The surface this antibody Fv covers is mostly loop: a cysteine-bearing stretch with exposed backbone, flanked by tyrosine side chains. It belongs to a CHC2-type zinc finger domain-containing protein from Actinomycetes.

Target sequence: MAAFDPPDPRDIVAAVSPYAELSVLDVGVLRGTCPFCGSTAFRVRPGHGTFCCYGCGEGGDARAFRAAVERHG

Starting Fv: VH: EVQLVESGGGLVQPGGSLRLSCAASGFTFTRSFMHWVRQSPGKGLEWVARINVLLGNTRYADSVKGRFTISADTSKNTAYLQMNSLRAEDTAIYYCSRQSWSGRPGFDYWGQGTLVTVSS VL: DIQMTQSPILLSASVGDRVTITCRASQDIFYNLAWYQQRTNGSPRLLIYSTSNLQSGVPSRFSGSRSGTDFTLTISSLQPEDEADYYCQQDFSNPFTFGAGTKVEIK

Predicted starting complex, target first:
Amino acid sequence: MAAFDPPDPRDIVAAVSPYAELSVLDVGVLRGTCPFCGSTAFRVRPGHGTFCCYGCGEGGDARAFRAAVERHG
Amino acid sequence: EVQLVESGGGLVQPGGSLRLSCAASGFTFTRSFMHWVRQSPGKGLEWVARINVLLGNTRYADSVKGRFTISADTSKNTAYLQMNSLRAEDTAIYYCSRQSWSGRPGFDYWGQGTLVTVSS
Amino acid sequence: DIQMTQSPILLSASVGDRVTITCRASQDIFYNLAWYQQRTNGSPRLLIYSTSNLQSGVPSRFSGSRSGTDFTLTISSLQPEDEADYYCQQDFSNPFTFGAGTKVEIK
Repeated sequence: MAAFDPPDPRDIVAAVSPYAELSVLDVGVLRGTCPFCGSTAFRVRPGHGTFCCYGCGEGGDARAFRAAVERHG
Repeated sequence: EVQLVESGGGLVQPGGSLRLSCAASGFTFTRSFMHWVRQSPGKGLEWVARINVLLGNTRYADSVKGRFTISADTSKNTAYLQMNSLRAEDTAIYYCSRQSWSGRPGFDYWGQGTLVTVSS
Repeated sequence: DIQMTQSPILLSASVGDRVTITCRASQDIFYNLAWYQQRTNGSPRLLIYSTSNLQSGVPSRFSGSRSGTDFTLTISSLQPEDEADYYCQQDFSNPFTFGAGTKVEIK
């Protein structure tokens, strides 16, 4: 079984968009307000399929984001 | 058009309780973070608490953890601050403020404030 | 907690003067800093978000900048209506701490 499928950039954006309004910060980097802590150091990288909040340390792929929503909701 | 109106402040004895309300209008309440920030002559502006209105998750300043509870009622477009075990150092003007979901951070709208005085 | 050290505490200047207020963070907060104005008997008003972006409706005489952990609010030509208290705030990590404030007075 293949151990790696590269993330579809739209998958992380689709996972995050119901909980944050994303805008372009730089090439390949979106910014928003962290839904979990309110920090403005929240980043989404569609090409990597990841998010990261430098304010609270939540981060990972779309699966990790959905898990974080359940923990913080 | 955005309006935030605080109410519920007053005089209360140490150890007492008080509930503040922040009635919101002119925006989508569930697409916002609501904050309480207080202001006193000795400490200036101090962030107190936050709620993500959609998710319901909350954060508190250490000075109020375990004593204050922020909540929101989406059917009334109103955020609340339940303040228990009040102390003299909680005396302040309490503002509610909005942090929008947009990519423009900052607390962009503030209410007029409501005064809480904790005195024996 | 991230401490925000603001200076000066009091600034007295004339209409037309260039006014500079500084704010130092106790650790790196990158660009996650906002500036607020509060006039006597008023509520805080957002002036600048993310270090240097003007909030809608704020006059262009206001600007913000950063050098490392040092942040600056500048009023290029002070007007009578700018007499107020000014606060910085970091929005990088909880608790979202404010500076102690700078009172700007017109001579």

H: and L: mark the antibody's heavy and light chains, each numbered sequentially, and residues without a prefix belong to the target. All structures and binding effects here are computed, with no experimental test behind them.

## H:W101Y and L:F92H

H:Trp101 rests against Pro18, Tyr19 and Ala20, while L:Phe92 meets Ala41 and Tyr54 and hydrogen-bonds to Ser39 through its backbone. What happens with tyrosine and histidine in their places?

Predicted affinity holds about level, and the starting design stays. The histidine preserves the old contacts, while the tyrosine keeps Tyr19 and adds a backbone bond to Glu21. Other aromatic rings appear to serve at both sites.

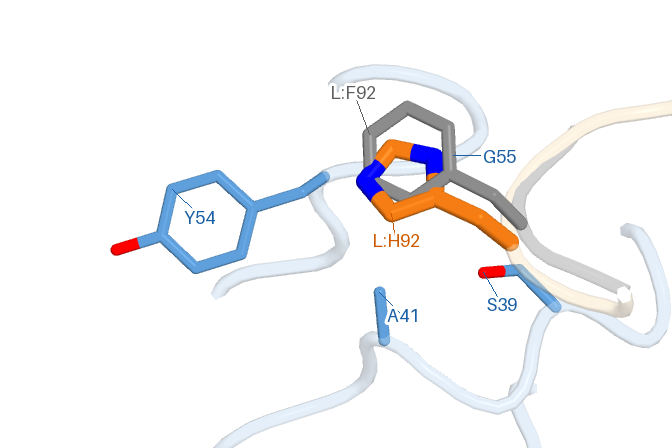
L:F92H beside Ser39, Ala41 and Tyr54, with the old side chain gray, the new one orange and target residues blue. In every panel, a dashed line is a polar contact in that particular model; the discussion ignores those that don't recur across predictions.

## H:N52D and H:L55M

H:Asn52 hydrogen-bonds to the Pro35 backbone, and H:Leu55 lies against Tyr19 and Pro35. How do aspartate and methionine compare?

The variant ranks far worse. Methionine reaches additional residues, Phe36, Val69 and His72, but the aspartate only grazes Pro35, and H:Asn57 loses its bond to His72. A likely problem is that aspartate cannot donate a hydrogen bond to a backbone carbonyl.

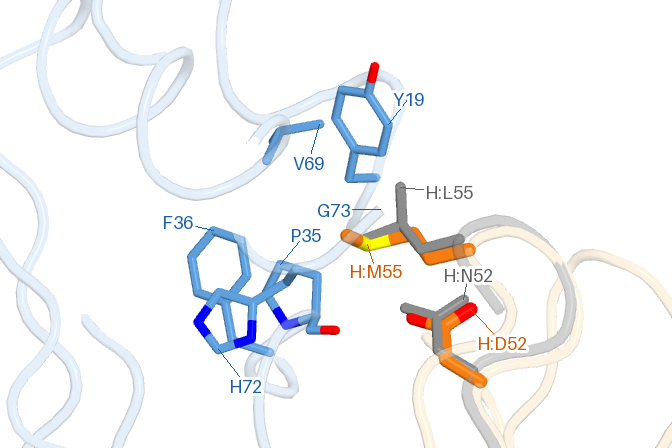
H:L55M and H:N52D near Tyr19, Pro35, Phe36 and His72.

## H:F33Y and L:N94Y

H:Phe33 covers Thr33, Pro35 and Gly38, and L:Asn94 bonds to the Cys37 backbone. What does tyrosine do at both positions?

The pair is computed to be highly unfavorable. No reliable pose emerges, so contacts cannot explain the result or single out either replacement.

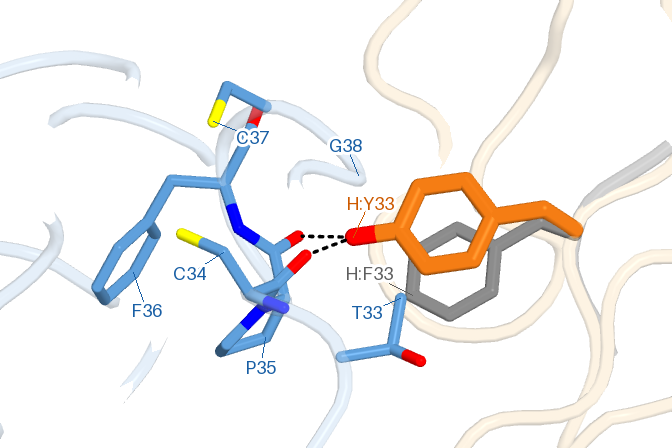
H:F33Y with the target loop from Thr33 to Gly38.

## H:W101Q and H:S102I

Next to H:Trp101 and its Pro18–Ala20 patch, H:Ser102 only brushes Glu21 and Thr33. What if the pair becomes glutamine and isoleucine?

Predicted affinity falls. Isoleucine settles against Glu21, but glutamine hardly engages the patch, probably because it lacks a broad ring face.

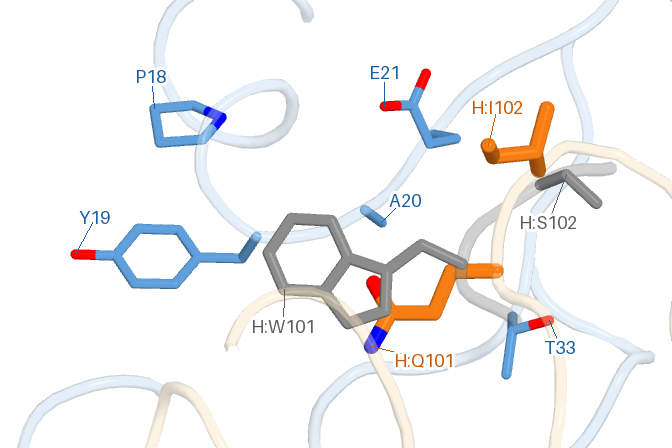
H:W101Q and H:S102I alongside Pro18 through Glu21 and Thr33.

## H:F33L and L:S50I

H:Phe33 spans Thr33, Pro35 and Gly38, whereas L:Ser50 scarcely reaches Arg31. How do leucine and isoleucine fare there?

The ranking is essentially unchanged, and neither replacement is kept. Leucine retains only Thr33, while isoleucine makes contact with Arg31. A loss and a gain may cancel, or both may be small.

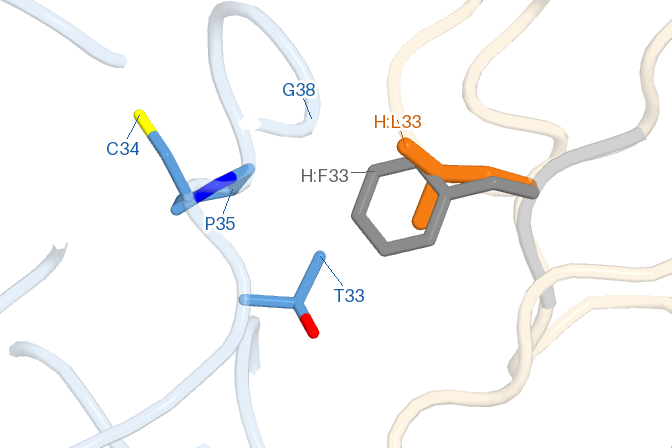
H:F33L beside Thr33, Pro35 and Gly38.

## H:F33V and H:L54Y

Suppose valine takes the place of H:Phe33 on that same loop, and tyrosine replaces H:Leu54, which leans on Tyr19. What follows?

This variant is expected to be a much weaker binder. The tyrosine still meets Tyr19, but valine has no consistent contact with the target. It is plausibly too short to reach a loop that leucine can still touch.

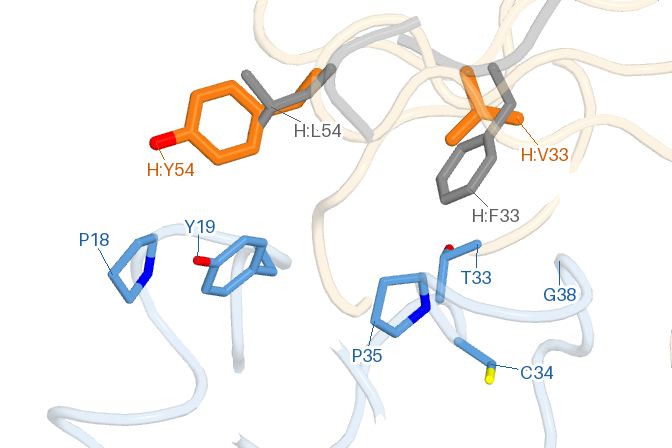
H:F33V and H:L54Y with Tyr19, Thr33, Pro35 and Gly38.

## H:W101I and L:D91N

H:Trp101 covers the Tyr19 patch, and L:Asp91 holds Thr40 through both backbone and side chain. What comes of isoleucine and asparagine here?

The design ranks worse. Isoleucine contacts Ala20 and Glu21 but leaves Pro18 and Tyr19, and asparagine keeps only the backbone bonds to Thr40. Either loss could account for the result.

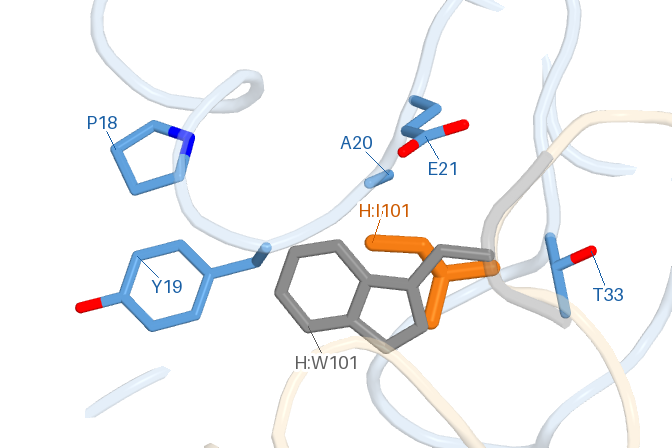
H:W101I near Pro18, Tyr19, Ala20 and Glu21.

## H:L55I and H:Q99N

H:Leu55 touches Tyr19 and Pro35, and H:Gln99 hydrogen-bonds to the Gly38 backbone. How do their close relatives, isoleucine and asparagine, perform?

Together they are computed to be unfavorable. Isoleucine keeps the packing and adds His72, while H:Asn57 trades its bonds to Pro35 and His72 for Phe36. H:Asn99 loses the Gly38 bond, probably because its amide sits one carbon closer to the backbone.

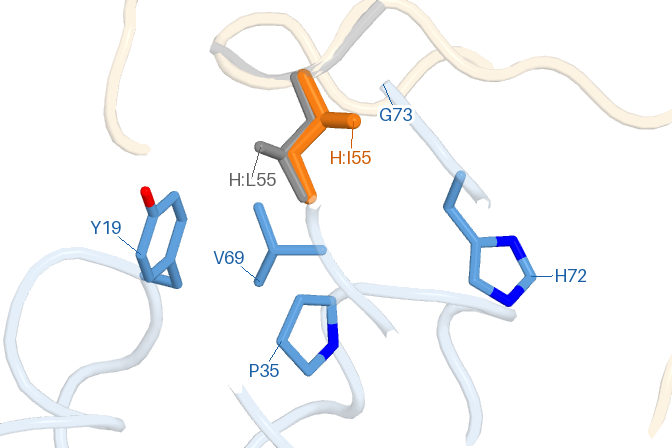
H:L55I among Tyr19, Pro35 and His72.

## H:W101M and H:G103E

H:Gly103 lies at the fringe of Glu21, Ser23 and Arg31. What if it becomes glutamate while methionine replaces H:Trp101 on the Tyr19 patch?

A weaker binder is predicted. Glutamate reaches Ser23, but methionine offers only a backbone bond to Glu21. A flexible hydrophobic chain seems a poor substitute for the ring.

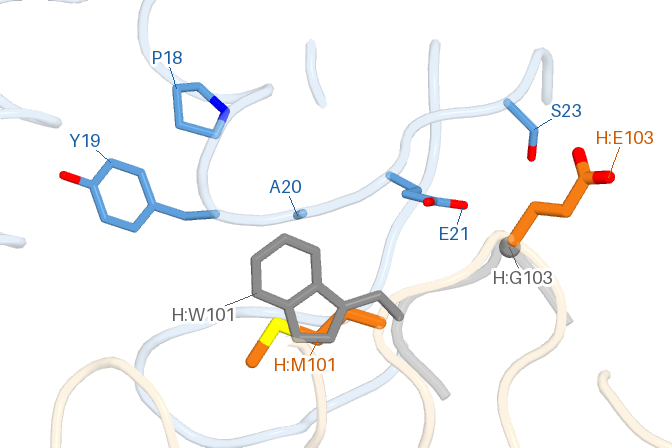
H:W101M and H:G103E with Pro18 through Glu21 and Ser23.

## H:L55I and H:R59W

Isoleucine again replaces H:Leu55 by Tyr19 and Pro35, now with tryptophan for H:Arg59, which rests on Cys37. Where does this pairing land?

It ranks about even and is not carried forward. Isoleucine touches Tyr19 and His72, tryptophan finds no lasting contact, and H:Asn57 again switches to Phe36. Since that switch is tolerated here, H:Q99N looks the likelier cause of the earlier drop with H:L55I.

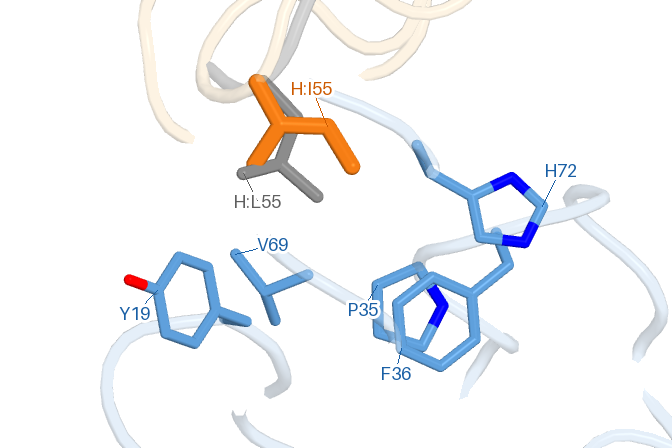
H:L55I beside Tyr19, Pro35, Phe36 and His72.

## H:G106L and L:N94E

H:Gly106 has no regular contact with the target, and L:Asn94 bonds to the Cys37 backbone. What do leucine and glutamate bring?

Predicted affinity rises, and this becomes the best design so far. Leucine only skims Gly38, and glutamate lies against Cys37 without the old bond. Elsewhere, the backbones of H:Trp101 and H:Gly103 gain hydrogen bonds to Thr33, though H:Arg50 loses its bond to Cys37. Replacing a flexible glycine may steady the CDR-H3 loop, but neither replacement is tested alone.

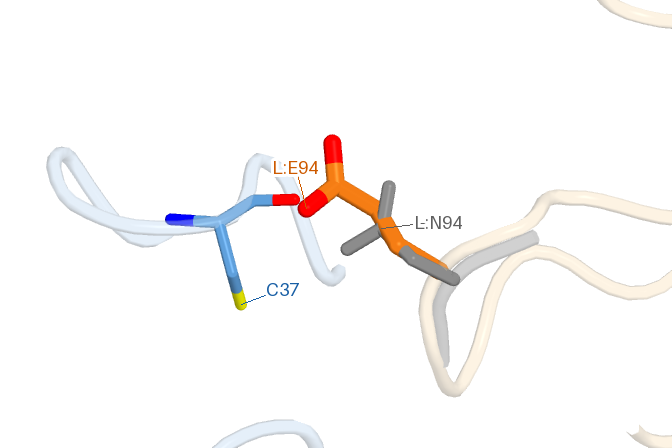
L:N94E next to Cys37.

## H:W101D and L:D91T

In this new background, H:Trp101 stretches from Pro18 to Glu21, and L:Asp91 still holds Thr40. What is the effect of aspartate and threonine, respectively?

Predicted affinity falls sharply. Threonine preserves the Thr40 contacts, whereas H:Asp101 gives up Pro18 and Tyr19 and puts a negative charge near Glu21. Lost packing and repulsion are the likely costs.

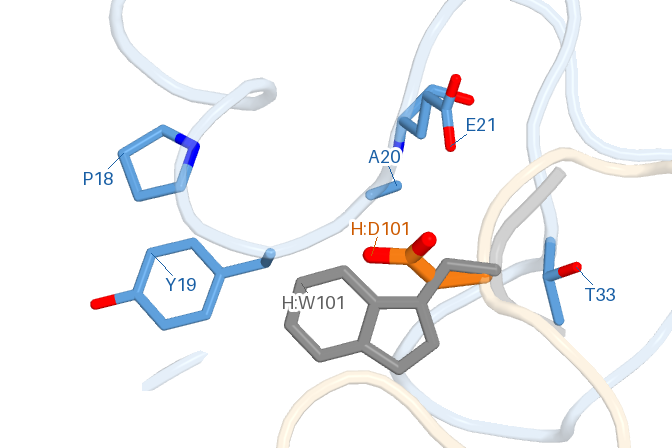
H:W101D with Pro18, Tyr19, Glu21 and Thr33.

## L:F30M and L:D91S

L:Phe30 makes no sustained target contact, while L:Asp91 bonds to Thr40. How does the design respond to methionine and serine?

It ranks better, and both replacements join the best design so far. Methionine reaches Tyr54, serine maintains the Thr40 bonds, and L:Asn32 gains contact with Ala41. The added packing may be the benefit, with a small hydroxyl enough to satisfy Thr40.

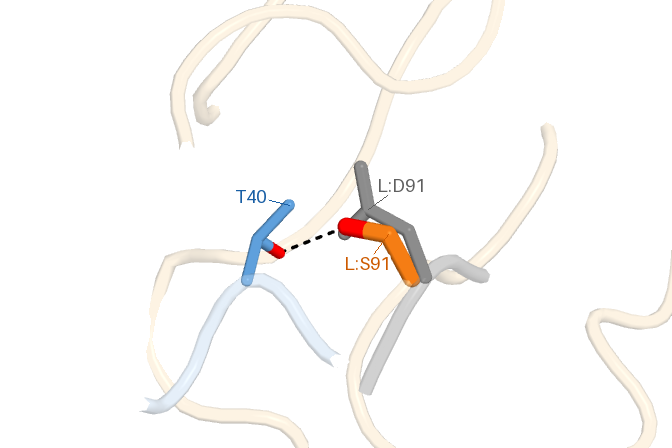
L:D91S next to Thr40.

## H:N57S and H:W101V

H:Asn57 bonds to the backbones of Pro35 and His72, and H:Trp101 covers Pro18 through Glu21. What happens with the smaller serine and valine?

The result is computed to be strongly unfavorable. Serine merely brushes His72, and valine retains only the backbone bond to Glu21. Both side chains probably lack the necessary reach.

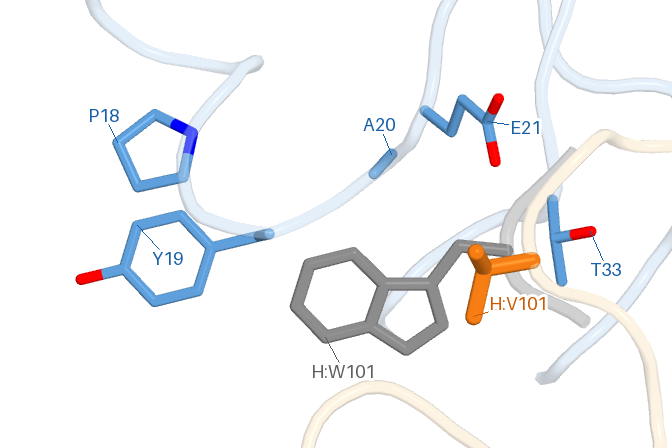
H:W101V near Pro18 through Glu21 and Thr33.

## H:N57V and H:Q99N

What if valine replaces H:Asn57, the partner of Pro35 and His72, and asparagine replaces H:Gln99, the partner of Gly38?

A far weaker binder is expected. Valine touches His72 but has no side-chain hydrogen-bonding group, and asparagine again misses the Gly38 bond. Losing these links to the target backbone together probably explains the size of the drop.

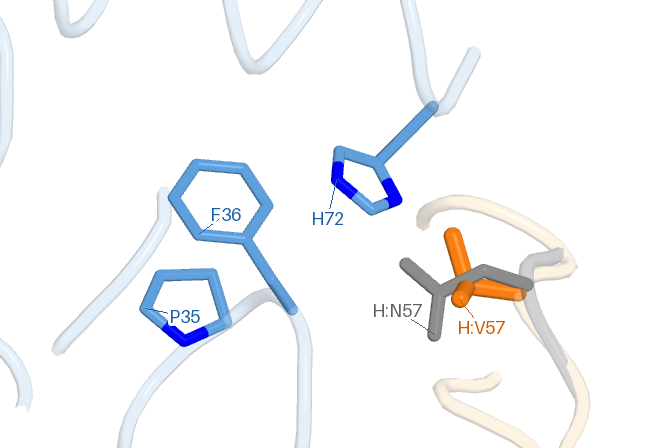
H:N57V beside Pro35, Phe36 and His72.

## What this target wants

The overall best design carries H:G106L, L:F30M, L:D91S and L:N94E. It ranks far better than the start, and its interface is modeled with confidence.

Final Fv: VH: EVQLVESGGGLVQPGGSLRLSCAASGFTFTRSFMHWVRQSPGKGLEWVARINVLLGNTRYADSVKGRFTISADTSKNTAYLQMNSLRAEDTAIYYCSRQSWSGRPLFDYWGQGTLVTVSS VL: DIQMTQSPILLSASVGDRVTITCRASQDIMYNLAWYQQRTNGSPRLLIYSTSNLQSGVPSRFSGSRSGTDFTLTISSLQPEDEADYYCQQSFSEPFTFGAGTKVEIK

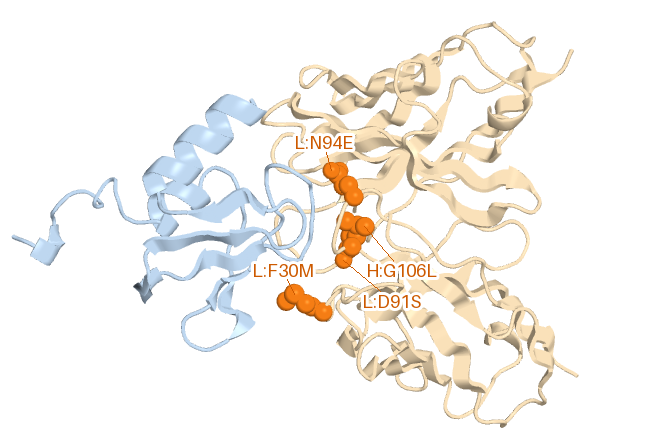
The final complex, with the target pale blue, the binder pale orange and side chains that differ from the start as orange spheres.

The predictions favor a binder that hydrogen-bonds to the exposed backbone from Pro35 to Gly38, using H:Arg50 and the amides of H:Asn52, H:Asn57 and H:Gln99. Around these they favor an aromatic ring at H:101 for the Tyr19 patch, and a hydrophobic side chain at H:33 long enough to reach Thr33, such as phenylalanine or leucine. On the light chain, serine at L:91 for Thr40 does well together with methionine at L:30 for Tyr54. Leucine at H:106 and glutamate at L:94 are likewise favored as a pair.

Because every variant changes two residues, advice on single positions is inference. With that caveat, the predictions argue against a nonaromatic residue at H:101, especially an acid near Glu21, against valine at H:33, and against paired tyrosines at H:33 and L:94. They also disfavor shortening or removing the amides that reach the target's backbone.